# Nanobody side chains at the surface of a YgjP-like metallopeptidase domain

The target is a YgjP-like metallopeptidase domain-containing protein from Actinomycetes.

Target sequence, possibly one domain of the protein: MPALISKWEQKLDLKVPRWSIRRMKTKWGSCNRETRHIWINVELAKKHPDCLEYILVHEMTHYLERNHGERFTTLMDGFMPDWRSRRDQLNDAPLAEEDWEQRRA

Starting nanobody, numbered sequentially rather than by an antibody scheme: QVQLQESGGGLVQAGGSLRLSCAVSGITISNYYMYWYRQAPGKQRELVAIIYTDGTIYYADSAKGRFTISRDNTKNTVYLQMDNLKPEDTAVYYCNALRGANLYWGQGTQVTVSS

In silico complex, binder last:
Amino acid sequence: MPALISKWEQKLDLKVPRWSIRRMKTKWGSCNRETRHIWINVELAKKHPDCLEYILVHEMTHYLERNHGERFTTLMDGFMPDWRSRRDQLNDAPLAEEDWEQRRA
Amino acid sequence: QVQLQESGGGLVQAGGSLRLSCAVSGITISNYYMYWYRQAPGKQRELVAIIYTDGTIYYADSAKGRFTISRDNTKNTVYLQMDNLKPEDTAVYYCNALRGANLYWGQGTQVTVSS
Repeated sequence: MPALISKWEQKLDLKVPRWSIRRMKTKWGSCNRETRHIWINVELAKKHPDCLEYILVHEMTHYLERNHGERFTTLMDGFMPDWRSRRDQLNDAPLAEEDWEQRRA
Repeated sequence: QVQLQESGGGLVQAGGSLRLSCAVSGITISNYYMYWYRQAPGKQRELVAIIYTDGTIYYADSAKGRFTISRDNTKNTVYLQMDNLKPEDTAVYYCNALRGANLYWGQGTQVTVSS
């Protein structure tokens, strides 16, 4: 995680001041925009590394845009153009208790 | 005060070529990610190509091998050369510019490819 975070901090010119890994029942990740804390689901370790990288960039993009609207998808297109392919790969095996629709965009 | 003006669209036969231009004022394009998007009637906007600040380029699968994005920093203009055009390329083509929180769109130019 530290190396991956450092990579994307450089690429996006953003800082991730706090991050944690925890088991999450309904989300692959989350971002607290006030504290800038990023949470990563421990279950991503069972997935292709591209999925973890996608979730990290997705949550970092929330520093710039809260909603999953046009601006968010434009940011993601620029940061990680294959993000939809990685999202689809992650959706092949959603969380056990979950509605994976929360992972769209 | 920022303006992106697309031009070069029109009607073309399948197999033909067009060159789109996006003339930009109010910002310096070398400092921005520059995109081409397209949107066909009743469909969602689709990414076509990106040229990044360092000159690195991305093409969507639908564009790869047929389209070429480029820029001329002295004219502050981005181009999309479209070759071997197909009817499914028919759309309004938009350029946009992104840096940080700043996102700017052009008004679009219509491309129509007849069979």

Every structure and every effect on binding described here is predicted by computation, not measured.

## The CDR loops along the target helix

The first step applies Y52S and Y58S to the template, meaning the best design so far. In the binder's CDR2, Tyr52 rests against the target's Gly78 and hydrogen-bonds to its backbone, while Tyr58 lies on the target's Pro81. Predicted binding is greatly reduced, and the variant cannot be placed reliably on the target. Serine retains a hydroxyl but probably lacks the reach and the broad face of either ring.

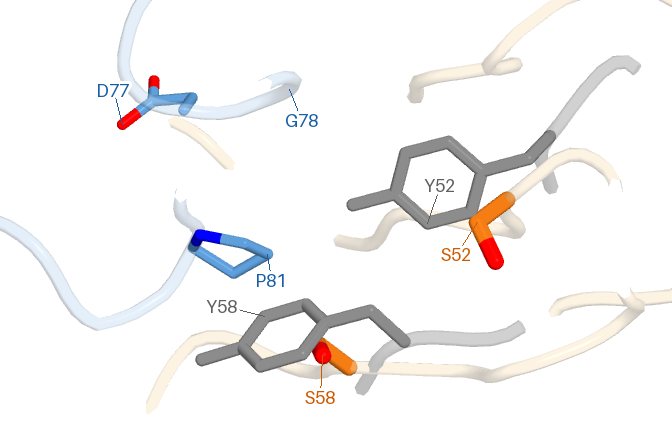
Y52S and Y58S near target Asp77, Gly78 and Pro81, with old side chains in gray, new ones in orange and target residues in blue. Throughout, dashed lines are the polar contacts of just the one model drawn; a bond that most other predictions lack is treated as absent in the text.

The next step pairs Y33V in CDR1 with A101Y in CDR3. Tyr33 covers the target's Gly78, and Ala101 makes a backbone hydrogen bond to the target's Arg71. The pair sharply reduces predicted binding and leaves the docking uncertain. Valine may be too short to cover the glycine, or the new tyrosine may crowd a place where the binder's main chain approaches closely.

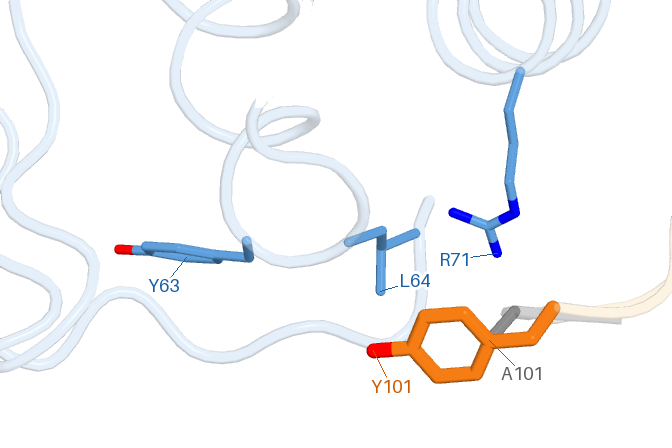
A101Y beside target Tyr63, Leu64 and Arg71.

G100D and L103D put two acids into CDR3. Gly100 only grazes the target's Leu64, Arg71 and Leu75, whereas Leu103 sits against Arg71 and Thr74. Predicted binding is much reduced, with no dependable model of the complex. An acid might seem a natural partner for Arg71, but leucine probably uses the arginine's nonpolar stem, and partly burying a carboxylate there would be costly.

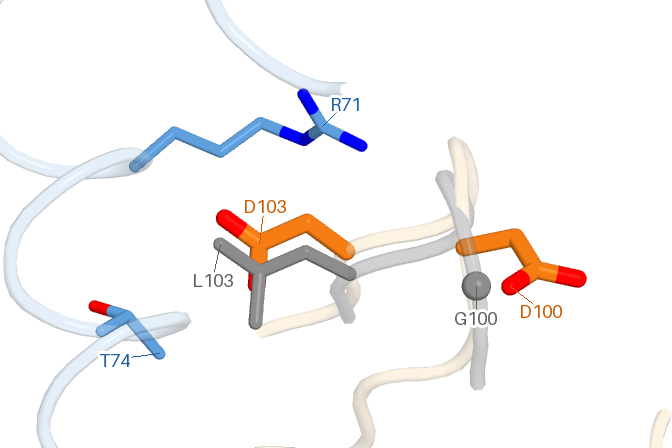
G100D and L103D with target Arg71 and Thr74.

Y52W and Y58R place large side chains where the CDR2 tyrosines meet the target's Gly78 and Pro81. Here too predicted binding is strongly reduced, and no trustworthy arrangement emerges. Size alone appears insufficient: tryptophan has no hydroxyl, and flexible, charged arginine may cover a proline less well than a flat ring does.

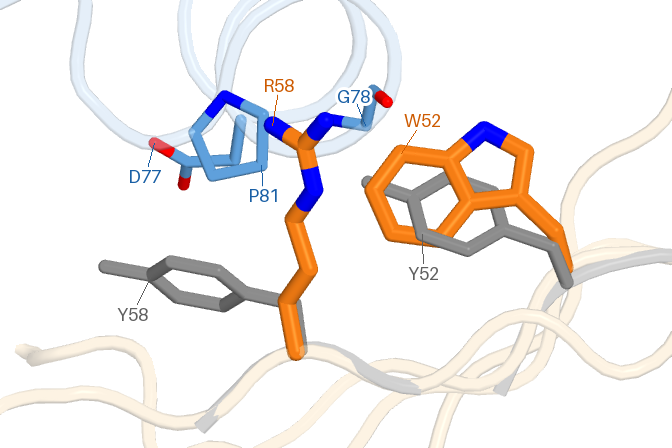
Y52W and Y58R near target Asp77, Gly78 and Pro81, with the variant superimposed on the earlier design's pose.

Y52F removes only the hydroxyl from the binder residue bonded to the target's Gly78. It comes with L98K, at a CDR3 leucine that touches the target's Leu75. The result is a large reduction in predicted binding and an unresolved pose. A lost hydrogen bond and a charge against a hydrophobic residue are both plausible causes.

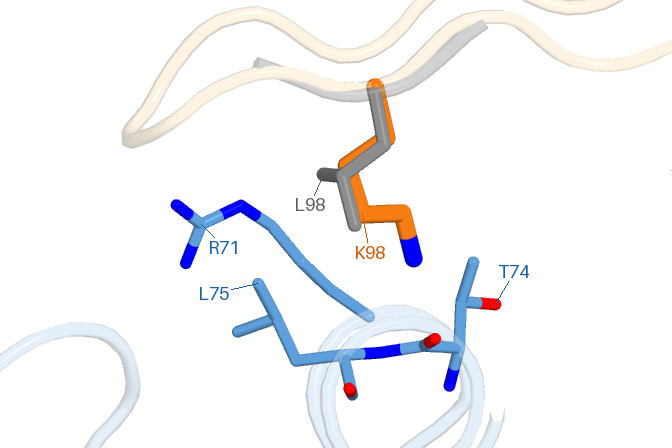
L98K near target Arg71, Thr74 and Leu75, with the variant superimposed on the earlier design's pose.

Y52H tries a smaller, polar ring against the target's Gly78, while G100S adds a side chain where CDR3 skims Leu64, Arg71 and Leu75. Predicted binding is reduced, though less severely than in the preceding steps. His52 merely brushes Gly78 and Pro81, without the hydrogen bond, and Ser100 makes faint contact with the target's Leu12, Asp13, Leu64, Leu75 and Phe79. The serine seemingly adds too little to offset the lost tyrosine.

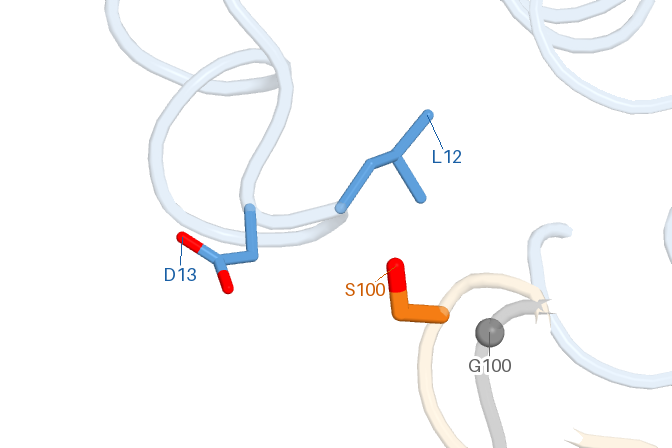
G100S near target Leu12 and Asp13.

## The binder face over Thr74 and Gly78

The binder's Tyr35, in CDR1, lies across the target's Thr74, Asp77 and Gly78 and hydrogen-bonds to the backbone of Thr74 and Gly78. Y35A truncates it, and N96R lengthens a CDR3 residue that hardly reaches Thr74. Together they greatly reduce predicted binding, and the binder's position becomes uncertain. The cause could be the missing ring or a bulky cation forced against the helix; this step cannot separate them.

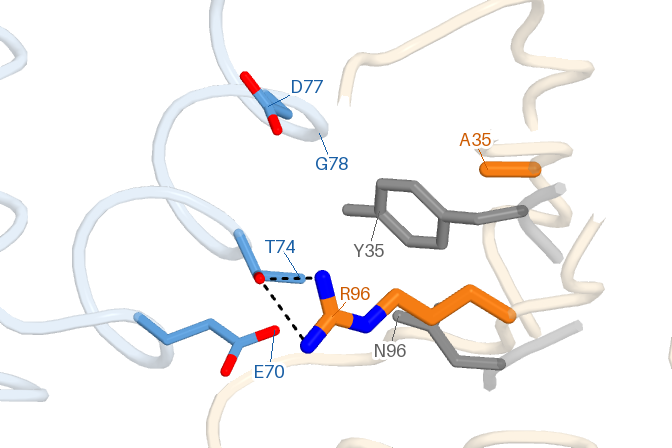
Y35A and N96R with target Glu70, Thr74, Asp77 and Gly78.

Y33Q exchanges the ring over the target's Gly78 for an amide, and I50V shortens a CDR2 residue in light contact with Asp77, Gly78 and Pro81. Predicted binding is reduced, and the model offers no reliable contacts to examine. Both replacements remove nonpolar surface, which may loosen the fit around the end of the helix.

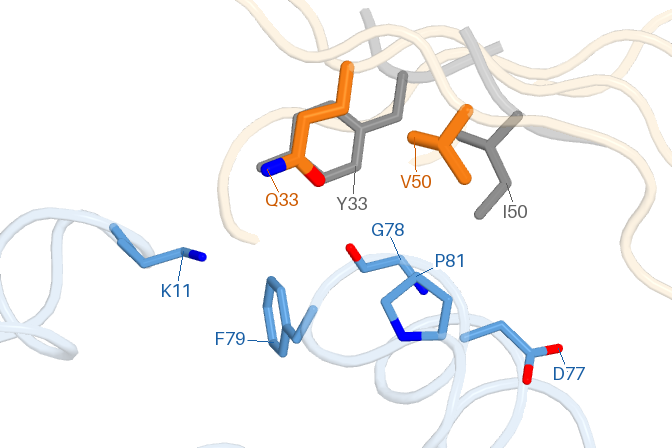
Y33Q and I50V near target Lys11, Asp77, Gly78, Phe79 and Pro81.

Y35W enlarges the binder's ring over Thr74, Asp77 and Gly78, and L98P replaces the leucine touching the target's Leu75. A large reduction in predicted binding follows, again without a credible pose. Tryptophan may not fit so close to the helix, and proline could distort the base of CDR3 while giving up the leucine's reach.

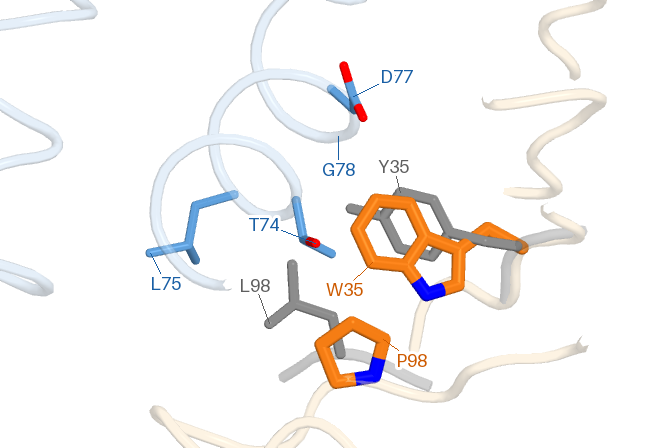
Y35W and L98P near target Thr74, Leu75, Asp77 and Gly78, with the variant superimposed on the earlier design's pose.

The following step introduces two serines. Y35S removes the ring bonded to the target's Thr74 and Gly78, and A101S adds a hydroxyl to the residue whose backbone bonds to Arg71. Predicted binding is improved, and both replacements enter the template. Ser35 has no persistent contact with the target, and Ser101 simply keeps the backbone bond, so the contacts do not explain the gain. Tyr35 is nevertheless dispensable in this setting, which shifts suspicion toward N96R and L98P in the earlier pairs.

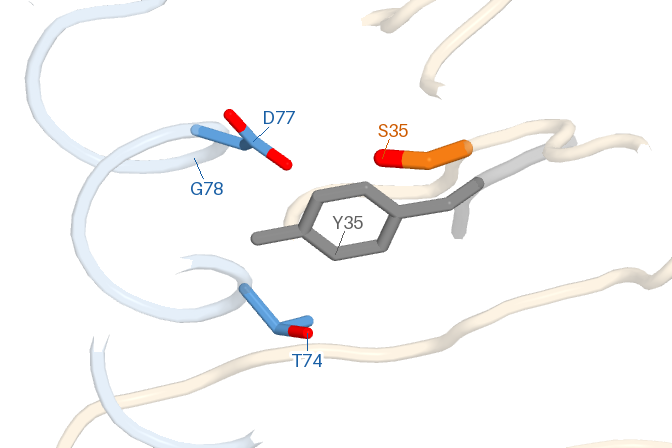
Y35S opposite target Thr74, Asp77 and Gly78.

On this template, Y33D and Y52F alter two binder tyrosines at the target's Gly78, the first resting on it and the second bonded to its backbone. Predicted binding is heavily reduced, and the complex is no longer well defined. Aspartate may be repelled by the carbonyls at the helix end, while phenylalanine cannot supply the hydrogen bond.

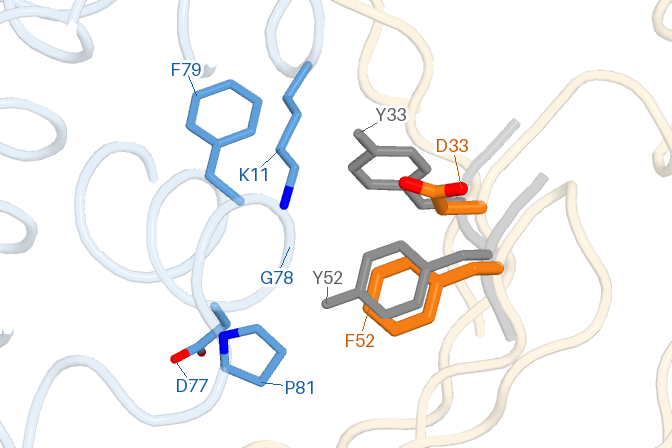
Y52F and Y33D near target Lys11, Asp77, Gly78, Phe79 and Pro81.

Y33H and L103H substitute histidine for the binder's tyrosine on Gly78 and its leucine on Arg71 and Thr74. This also reduces predicted binding by a wide margin, with no settled docking. Imidazole is smaller than the tyrosine ring and more polar than leucine, so it may serve poorly at either site.

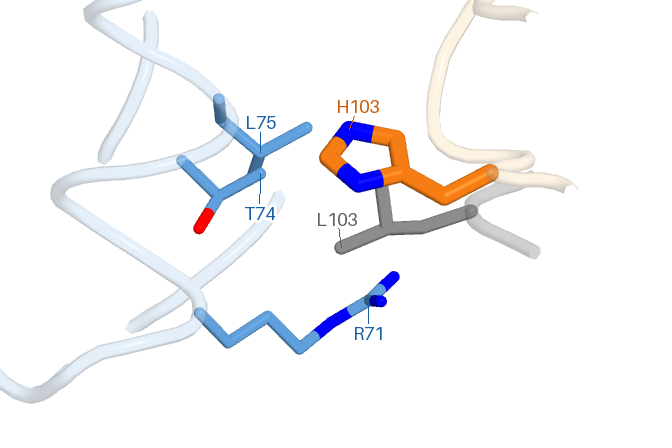
L103H with target Arg71, Thr74 and Leu75.

## CDR3 and the surface around Leu75

N31T changes a CDR1 residue with no lasting target contact. G100R accompanies it, at a glycine that now lightly touches the target's Leu64, Leu75 and Phe79. The pair improves predicted binding and is retained. Arg100 lies against Asp13, in a target loop, and hydrogen-bonds to its backbone, while the binder's Ser101 gains contact with Leu64. Thr31 remains out of contact, so arginine is the likelier contributor, although it is not tested alone. Its length and positive charge suit an acidic site that the earlier aspartate and serine would be less able to exploit.

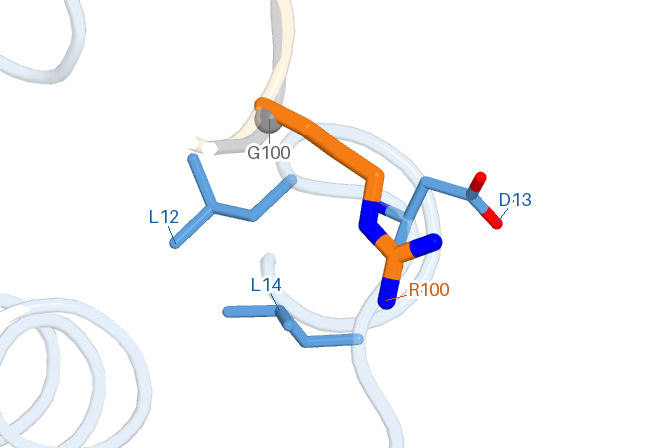
G100R beside target Leu12, Asp13 and Leu14.

Y33I and Y52W return to the binder's tyrosines that respectively cover the target's Gly78 and bond to it. Predicted binding is greatly reduced. Ile33 only skims Gly78 and Phe79, and Trp52 leans on Pro81 without the hydrogen bond. Elsewhere, the binder's Leu98 gains Gly78 and Phe79, but its Leu47 loses Asp77 and Ser101 loses Leu64. These scattered changes suggest that the tyrosines help set the position of the whole binder.

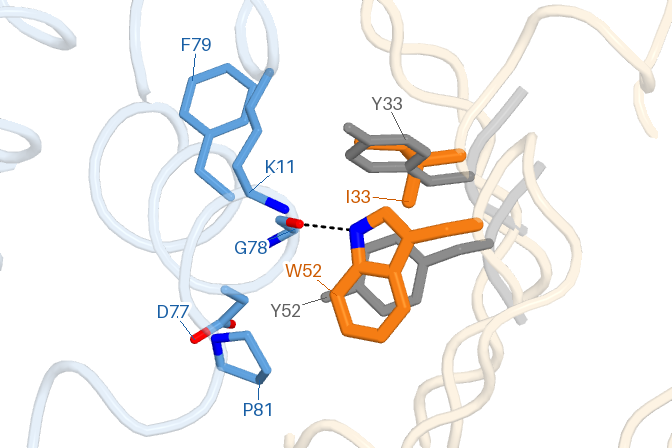
Y52W and Y33I near target Lys11, Asp77, Gly78, Phe79 and Pro81.

Y52F is next combined with R100W, replacing the binder residues that hydrogen-bond to the backbone of Gly78 and of Asp13. The reduction in predicted binding is large. Phe52 rests on the target's Pro81 and Trp100 on Leu12 and Asp13, but neither bond survives. Nonpolar contact apparently does not compensate for these polar anchors.

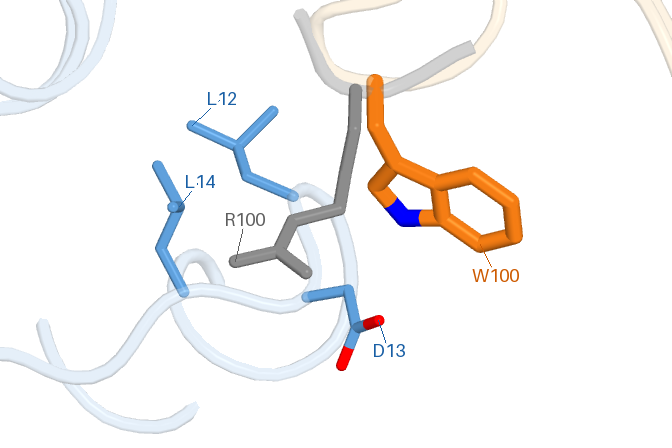
R100W beside target Leu12, Asp13 and Leu14.

S35L enlarges a binder serine that makes no regular contact, and L98F puts a ring in place of the leucine touching the target's Leu75. Predicted binding is improved, and the template takes up both replacements. Phe98 spreads across Thr74, Leu75, Gly78 and Phe79, while Leu35 just reaches Gly78. Ser101 trades its packing against the target's Leu64 for a hydrogen bond to that residue's backbone. The phenyl ring probably fills a hydrophobic patch for which lysine and proline are ill suited, though Leu35 may share the credit.

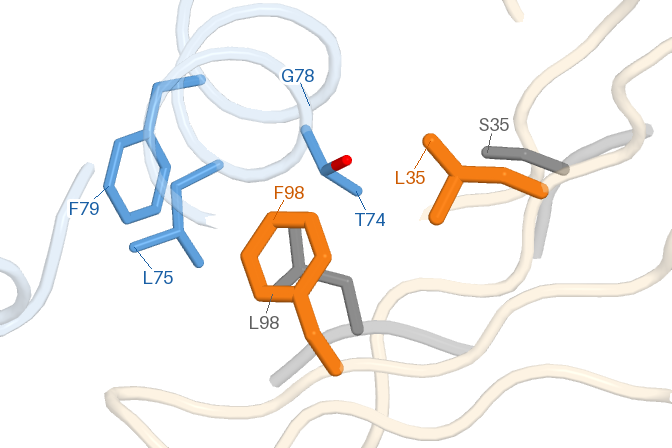
L98F and S35L against target Thr74, Leu75, Gly78 and Phe79.

L35G and S101G strip the side chains from the binder's leucine near Gly78 and its serine bonded to Leu64. Predicted binding is sharply reduced, so the template stands. Gly101 keeps the backbone bond to the target's Arg71 but loses the bond to Leu64, and Gly35 makes no stable contact. The binder's Ile50 shifts from Pro81 to Asp77, Tyr33 loses Phe79, and Phe98 loses Thr74. Beyond the missing bond, the glycines may leave a cavity and make the binder too flexible to hold its neighboring side chains in place.

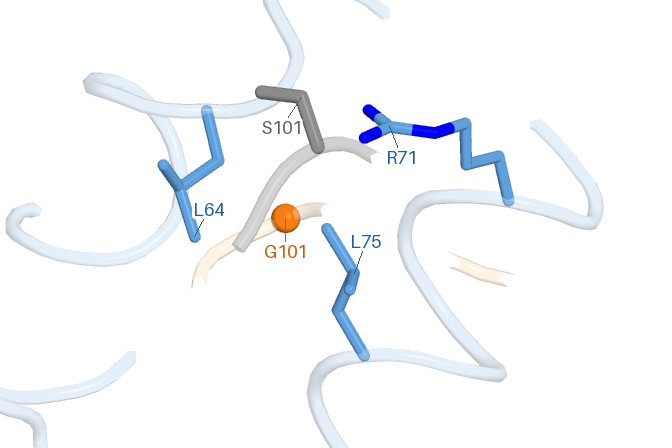
S101G with target Leu64, Arg71 and Leu75.

## The interface as a whole

The best design differs from the start by N31T, Y35L, L98F, G100R and A101S. Its predicted binding is greatly improved, and its interface is modelled with confidence.

Best sequence: QVQLQESGGGLVQAGGSLRLSCAVSGITISTYYMLWYRQAPGKQRELVAIIYTDGTIYYADSAKGRFTISRDNTKNTVYLQMDNLKPEDTAVYYCNAFRRSNLYWGQGTQVTVSS

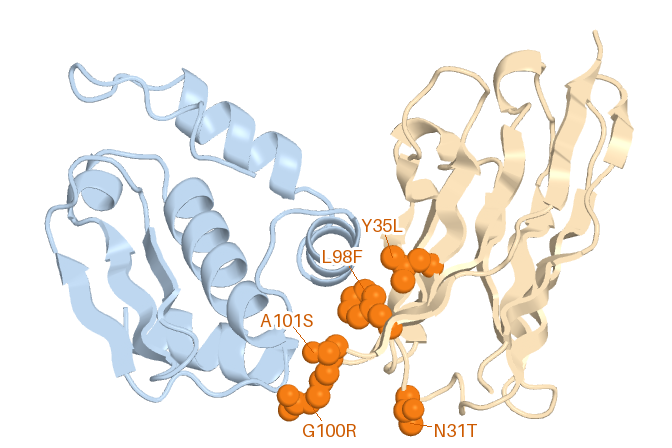
The final complex, with the target in pale blue, the binder in pale orange and side chains that differ from the start as orange spheres.

Because every step pairs replacements, preferences at single positions remain inferences. The predictions favor a binder that covers the target helix from Glu70 to Phe79 with aromatic and aliphatic side chains. Tyr33 lies over Gly78 and Phe79, and Tyr52 bonds to the backbone of Gly78; every variant lacking either tyrosine has reduced predicted binding. Phe98 fills the patch around Leu75, Leu103 covers Arg71 and Thr74, and Ile50 and Tyr58 meet Pro81.

Around this core, the models favor well-placed polar groups. A long, basic residue suits binder position 100, where arginine ends with both a backbone hydrogen bond and a salt bridge to the target's Asp13. A small hydroxyl-bearing residue suits position 101, where serine bonds to Leu64 and, through its main chain, to Arg71. The framework's Tyr37 bonds to the target's Asp77 and its Arg45 pairs with Glu70, although neither is varied. Position 35 accepts serine or leucine and needs little direct contact.

The predictions disfavor charged or polar side chains at binder positions 98 and 103, proline at 98, arginine at 96, acid or tryptophan at 100, a large ring at 101, and glycines at 35 and 101 together. Most consistently, they disfavor replacing the tyrosines that meet the target's Gly78 from positions 33 and 52, even with other aromatic residues.